# Fitting a minibinder to the adenylyltransferase y4lH

A surface that mixes hydrophobic side chains, charges of both signs and exposed loop backbone poses a chemical problem: a binder must cover the nonpolar patches while supplying partners for the polar groups it shields from water. The site considered here, on the probable protein adenylyltransferase y4lH of Sinorhizobium fredii, is such a surface. All structures and binding effects below are computed, and none has been checked by experiment.

Target sequence: MVRYNAVEDPLCYPGTHVLRNRANIPDQNELDEFEQLMFDSRAREALPDGDLDFAHYRALHRHFFQDVYEWAGQTRIIRTGKGENWFCYPEYIEREANRLFAELAARDHLARTESKEAFAKGASWFLAEINAIHPFREGNGRTQLVFLTMLTRYAGYELDESKLEPKRFLDAMIRSFSGDLAPLAAEIRRMI

Starting minibinder, 92 residues: MSIFDFFDEEDEEVRKDFEEAQKNVVFFEVDGYTFVVQFAPEPDKDGNVAYAVLLLDENLKILYPHEASAKELPSLEELKELAKKILDDYLS

The predicted pose of the binder on its target:
Amino acid sequence: MVRYNAVEDPLCYPGTHVLRNRANIPDQNELDEFEQLMFDSRAREALPDGDLDFAHYRALHRHFFQDVYEWAGQTRIIRTGKGENWFCYPEYIEREANRLFAELAARDHLARTESKEAFAKGASWFLAEINAIHPFREGNGRTQLVFLTMLTRYAGYELDESKLEPKRFLDAMIRSFSGDLAPLAAEIRRMI
Amino acid sequence: MSIFDFFDEEDEEVRKDFEEAQKNVVFFEVDGYTFVVQFAPEPDKDGNVAYAVLLLDENLKILYPHEASAKELPSLEELKELAKKILDDYLS
Repeated sequence: MVRYNAVEDPLCYPGTHVLRNRANIPDQNELDEFEQLMFDSRAREALPDGDLDFAHYRALHRHFFQDVYEWAGQTRIIRTGKGENWFCYPEYIEREANRLFAELAARDHLARTESKEAFAKGASWFLAEINAIHPFREGNGRTQLVFLTMLTRYAGYELDESKLEPKRFLDAMIRSFSGDLAPLAAEIRRMI
Repeated sequence: MSIFDFFDEEDEEVRKDFEEAQKNVVFFEVDGYTFVVQFAPEPDKDGNVAYAVLLLDENLKILYPHEASAKELPSLEELKELAKKILDDYLS
């Protein structure tokens, strides 16, 4: 709708949609490979300790992406969405995320649920909420999964990622955007 | 394929959505500070153009958001004049 021709996204290399990065890689395919390589390297290290709050969530993102992006651990500055659904506006991310994590804390970080089914239901609520916020420019999905793994272990379970069915999980996340959390809860339940 | 490879593919689709969203976003500098202006995709209930002007620090972290509306789409010059006023107030 609105267009101004004079200004480009300062997070991207000029004339491109490729994010500026610490390796000065201006090619998207090469950047994707570098990003995954650095992620895998950081995954072998001990993860940051924390209180399972938004600061801890940001620290996880910084841990995995600090070798790639100078903005690792920082929230995004551009409004965006998926399809016709808008993610949380950047100016509200801190407030809404802190509210979400306070509610997670009020639920004892899901550590006192009565069953795997109750845990999966609570975890599906959290994933749907944090996905609707979408705090970072990149790396949201991977940060979500890492944090879910931590929550699952904190509750006394183990998350078996080998049971994740990619298409089913994606469909479940899409349905959660429209308020139907049951598919996502079922996918999480299958993995614990 | 690893589960992380799957989430990388999802991130690629979000990157495409960012490219489309940039059509409603303006970046510019005033006195060495970066601003981002983000327009609502539709007029508000009064038919006005609604937008947000975000003052950023040198690390592109949001220092101050300012909500605004106008009867018509502002020119880039008008946006820079507003941003200058916002910056001067913020720094005072």

Each design is made from the running best, initially the starting minibinder, and compared with it.

1. D5L with V26F is predicted to impair binding. In the binder's first helix, Leu5 reaches target Leu164 and Pro166, where aspartate had no stable partner. On the first strand, Phe26 keeps target Tyr4 but exchanges Val7 for Met1. The binder shifts, and its Ile3 leaves target Leu145 and Leu164, suggesting that the new packing comes at the expense of the old.

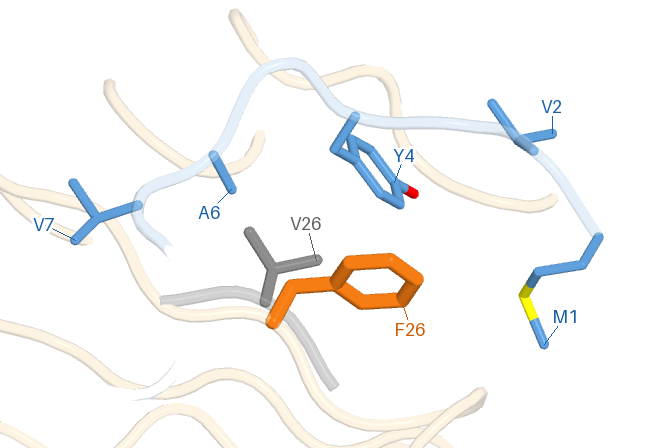
V26F is shown near target Met1, Tyr4 and Val7, with the old side chain gray, the new one orange and target residues blue. Dashes in these pictures mark polar contacts in a single prediction; the text goes by what most predictions agree on, which may be fewer bonds.

2. The combination of I3F, Q38N and A52L is computed to be unfavorable. Binder Phe3 keeps target Leu145 but trades Leu164 for Glu161, a less natural partner for a nonpolar ring. On the second strand, Asn38 preserves glutamine's hydrogen bonds to the backbone of target Ile77 and Arg79. On the third, Leu52 fills out alanine's marginal contact with target Arg79 and Glu91, while binder Leu54 loses Glu91. No single mutation can be blamed.

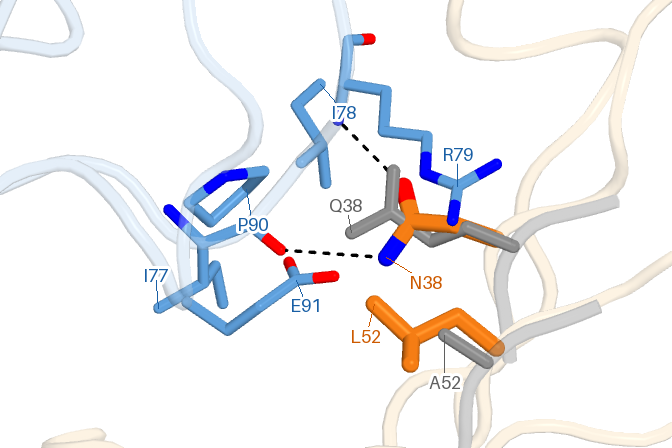
Q38N and A52L are shown with target Ile77, Arg79 and Glu91.

3. D11Q with I62Y is predicted to be severely damaging. In the running best, binder Asp11 forms a salt bridge with target Arg142, despite lying near the like-charged Glu138, and the binder's loop residue Ile62 rests against target Pro90. The mutant cannot be placed reliably on the target, so lost charge pairing and crowding by tyrosine are only possible explanations.

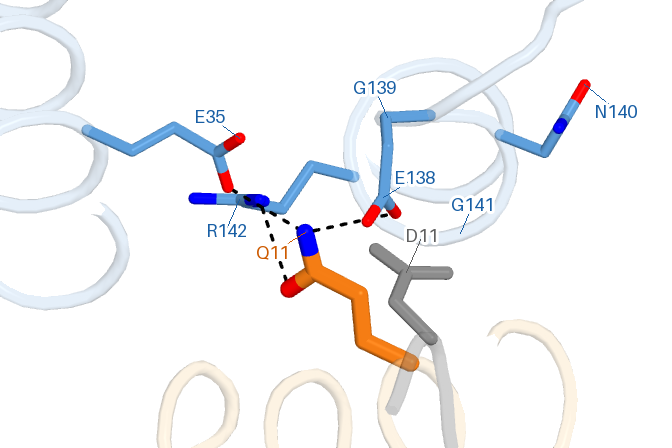
D11Q is shown with target Glu35, Glu138 and Arg142.

4. F18R, Q38N and I62V together are computed to be unfavorable, though with some doubt. Binder Phe18, in the first helix, lies against target Ile78, Thr80 and Arg137. Arginine loses Thr80 and gains a salt bridge to target Glu138, which repulsion from Arg137 may offset. The smaller Val62 gives up target Pro90, while Asn38 retains the backbone hydrogen bonds.

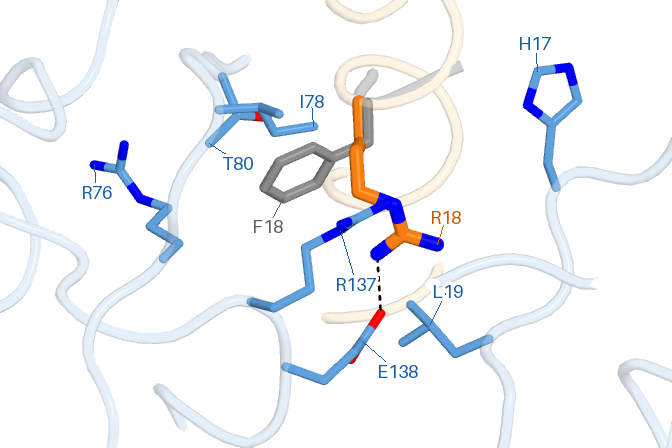
F18R is shown among target Ile78, Thr80, Arg137 and Glu138.

5. N24L with L73Y is predicted to be tolerated, leaving the running best unchanged. At the end of the first helix, leucine cannot make asparagine's hydrogen bond to the backbone of target Val2 and instead meets Met1 and Trp86. In a binder loop, Tyr73 keeps target Val2 but exchanges Tyr4 for Met1. These gains and losses may roughly cancel.

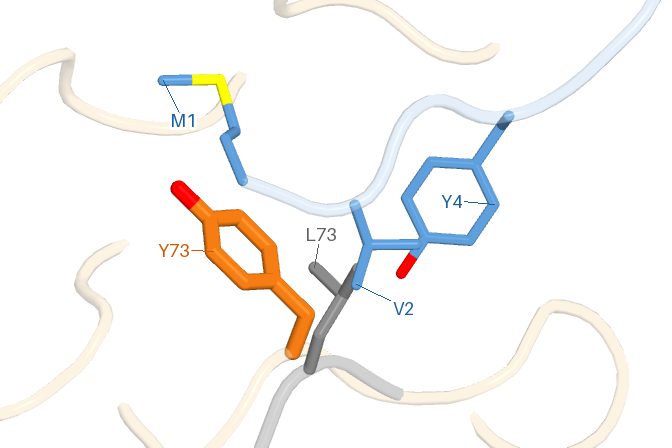
L73Y is shown beside target Met1, Val2 and Tyr4.

6. I3L and K23E leave predicted binding about the same and are not kept. Like isoleucine, Leu3 covers target Leu145 and Leu164, and it also reaches Glu161. Glu23 touches target Met1, where lysine only grazed Val2 and Arg3. Binder Asp11 loses its salt bridge to target Arg142, so that pairing appears dispensable in this setting.

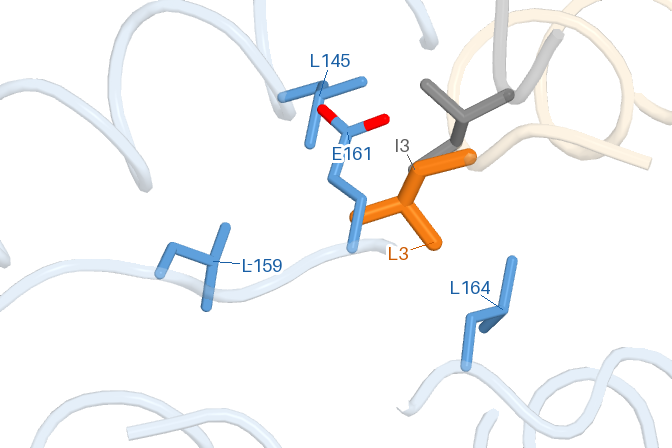
I3L is shown with target Leu145, Glu161 and Leu164.

7. E19L, K23M and Q38W are predicted to impair binding greatly. Beforehand, binder Glu19 touches target His17, Lys23 is peripheral, and Gln38 bonds to the target backbone at Ile77 and Arg79. A bulky indole in place of that amide could disrupt the fit, but the mutant yields no dependable bound structure to confirm this.

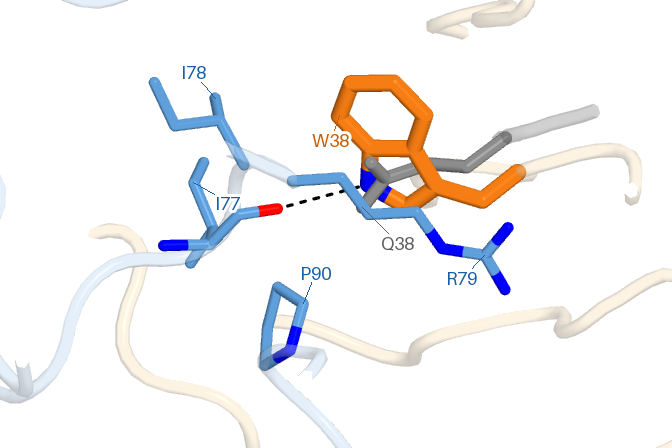
Q38W is shown with target Ile77, Ile78, Arg79 and Pro90.

8. Pairing F4I with N24M is computed to be unfavorable. Binder residue 4 contacts target Gln36 with either side chain. Met24 replaces the hydrogen bond to target Val2 with packing against Trp86, and binder Gln38 loses its hold on target Ile77 and Ile78. A similar exchange at position 24 is tolerated in design 5, so the cause remains unclear.

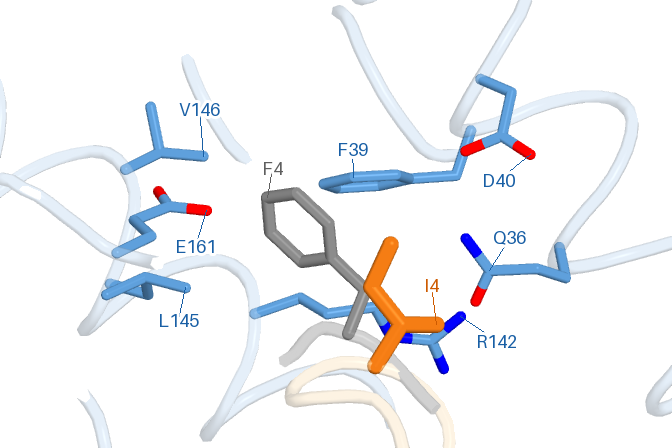
F4I is shown near target Gln36, Phe39 and Asp40.

9. N24K, F28W and F39A are predicted to be tolerated, with no gain to carry forward. Lys24 trades the bond to target Val2 for contact with Met1. Trp28 only brushes target Ala6 and Val7, from a position that had no steady partner. Ala39 loses the phenyl ring's contacts with target Val2 and Tyr4. New contacts elsewhere, including binder Val14 against target Phe87, may compensate.

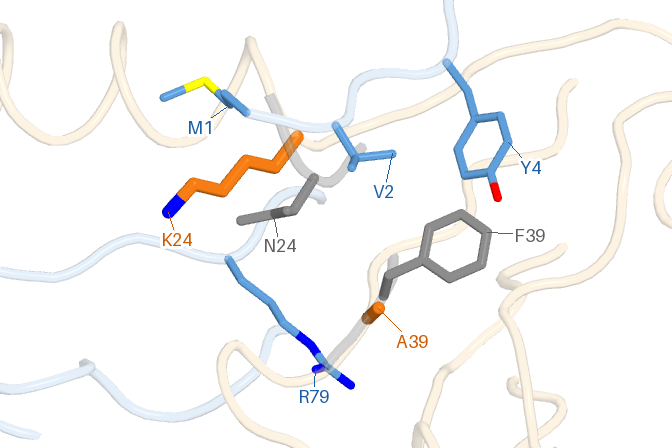
N24K and F39A are shown with target Met1, Val2, Tyr4 and Arg79.

10. Together, N24K, F27M and Q38N are predicted to be damaging. On the binder's first strand, Phe27 spans target Val7 through Pro10 and reaches Ile78, whereas methionine retains only Val7 and Pro10. Lys24 finds no lasting partner, and Asn38 lacks the hydrogen bond to target Arg79. A broad ring plausibly covers these loops better than a flexible chain, although its effect is not isolated.

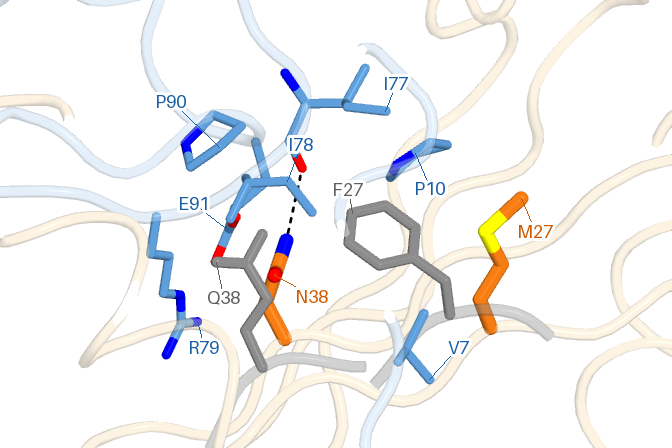
Q38N and F27M are shown with target Val7, Pro10, Ile77 and Arg79.

11. E19L with P41I is predicted to impair binding. Leu19 maintains contact with target His17. In a binder loop, Ile41 keeps proline's contact with target Trp86 and adds a backbone hydrogen bond to Arg3. These local contacts do not explain the decline, though elsewhere binder Ile3 loses target Leu145 and binder Asp11 loses its salt bridge.

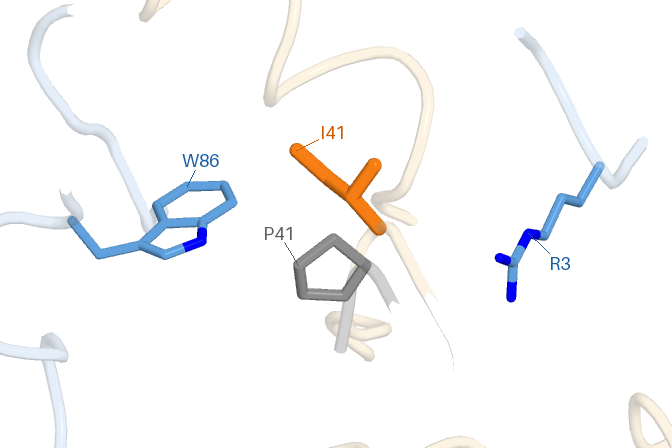
P41I is shown beside target Arg3 and Trp86.

12. K61R with E67H is predicted to improve binding greatly, and this design becomes the running best. In a binder loop, Arg61 packs against and hydrogen bonds to target Gln74, which lysine scarcely reached. On the fourth strand, His67 keeps glutamate's hydrogen bond to target Tyr92, adds one to Glu91 and lies against both. Removing a negative charge near Glu91 may help, as may arginine's broad hydrogen-bonding group, but their contributions cannot be separated. Binder Leu60 also gains a backbone bond to target Gln74, and binder Asp17 a salt bridge to target Lys82.

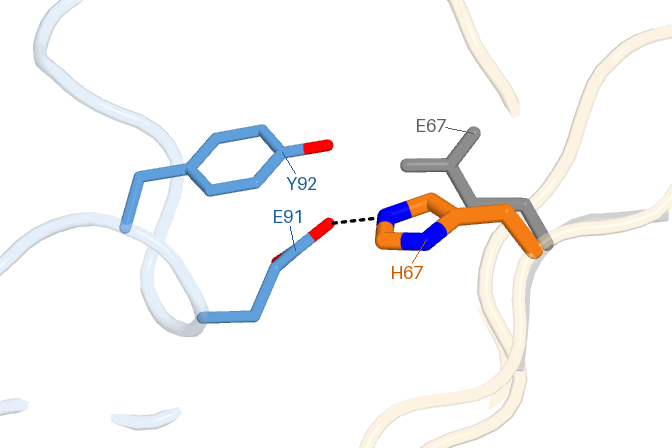
E67H is shown with target Glu91 and Tyr92.

13. Adding F6Y, A40L and S69K is computed to be slightly favorable, and all three are carried forward. In the first helix, Tyr6 retains phenylalanine's contacts with target Pro166, Phe169 and Leu170 and adds Leu164. Leu40 remains at the fringe near target Arg79, and position 69 still makes no steady contact. Wider hydrophobic coverage may account for the small gain, even as hydrogen bonds from binder Gln38 to target Ile77 and from binder His67 to target Tyr92 disappear.

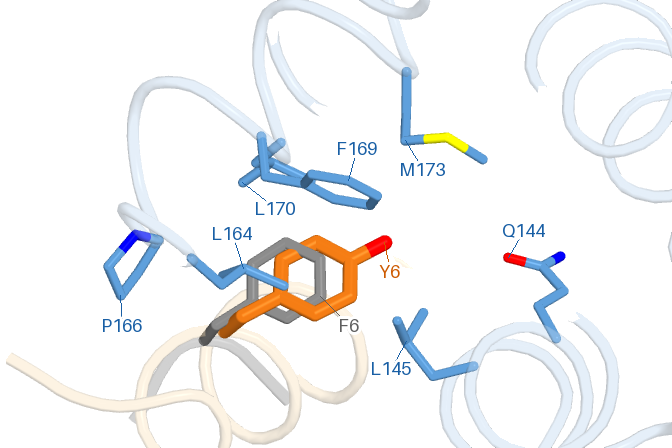
F6Y is shown among target Leu164, Pro166, Phe169 and Leu170.

14. Q38N alone is predicted to be advantageous and joins the running best. Glutamine at this stage bonds only to the backbone of target Arg79. Asparagine, one methylene shorter, bonds to both Ile77 and Arg79, while binder Val25 and Val36 gain contacts with target Ile78 and Ile77, respectively. The shorter amide may let the sheet settle against this loop. Its presence in designs 2, 4 and 10 suggests that companion mutations, or a different background, can hide a benefit.

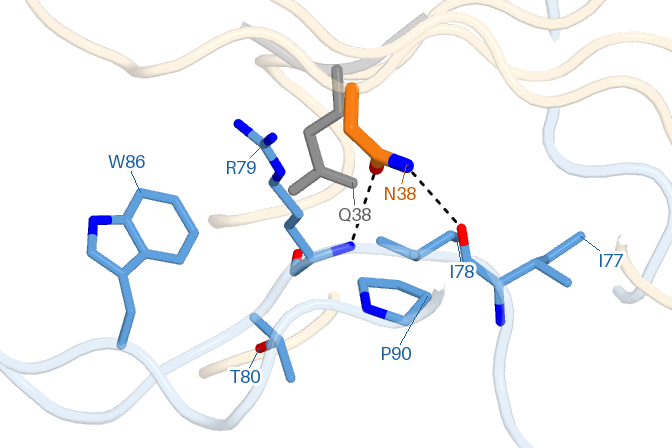
Q38N is shown alongside target Ile77, Ile78 and Arg79.

15. E19H with P74Y is predicted to be tolerated, and the running best stays as it is. His19 adds a hydrogen bond to the existing contact with target His17. Tyr74 bonds to target Tyr4 through its backbone, just as proline does, so the new side chain appears to add little. Lost packing from binder Val25 and Phe27 onto target Ile78 and Ile77 may offset any gain.

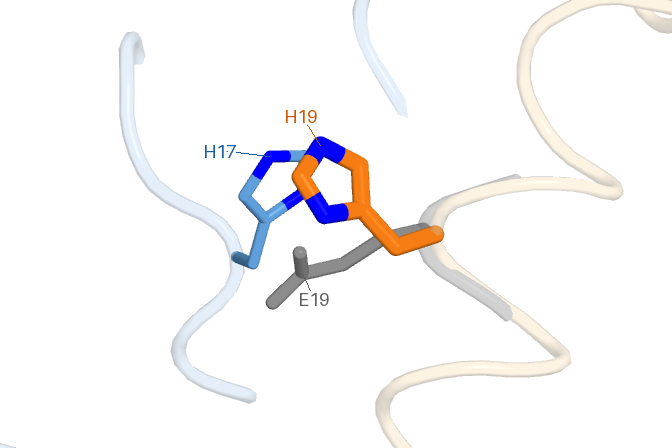
E19H is shown next to target His17.

The best design overall is design 14, which carries F6Y, Q38N, A40L, K61R, E67H and S69K. It is predicted to bind far better than the starting minibinder, and its interface is modeled with confidence.

Final sequence: MSIFDYFDEEDEEVRKDFEEAQKNVVFFEVDGYTFVVNFLPEPDKDGNVAYAVLLLDENLRILYPHHAKAKELPSLEELKELAKKILDDYLS

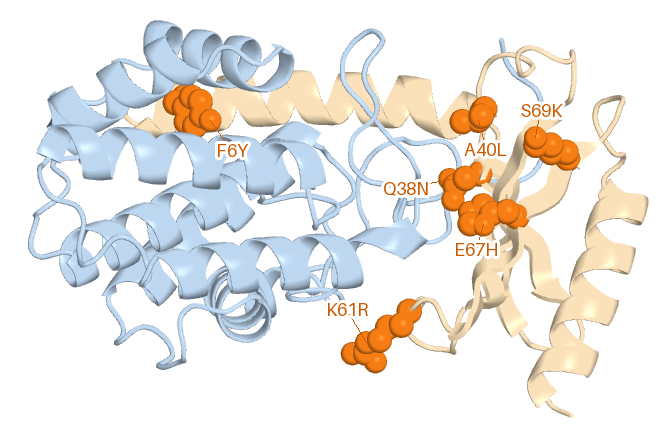
The final complex is shown with the target pale blue, the binder pale orange and side chains that differ from the start as orange spheres.

For this target, the predictions favor a first helix with nonpolar or aromatic side chains at binder positions 3, 6 and 7, covering the patch around target Leu145, Leu164 and Pro166. Aromatic rings at binder positions 18 and 27 cover the loops around target Ile78. The favored polar partners are a short amide at position 38 for the backbone of target Ile77 and Arg79, and the jointly tested Arg61 and His67 for target Gln74 and Glu91. Binder positions 24, 39, 73 and 74, near the target's amino terminus, appear more permissive, each accepting change in at least one combination.

The predictions argue most strongly against the combinations containing Trp38, or Gln11 with Tyr62. They also suggest caution in replacing the rings at 18 and 27, or in adding hydrophobic bulk that displaces existing packing, although each of these warnings rests on mutations made in groups.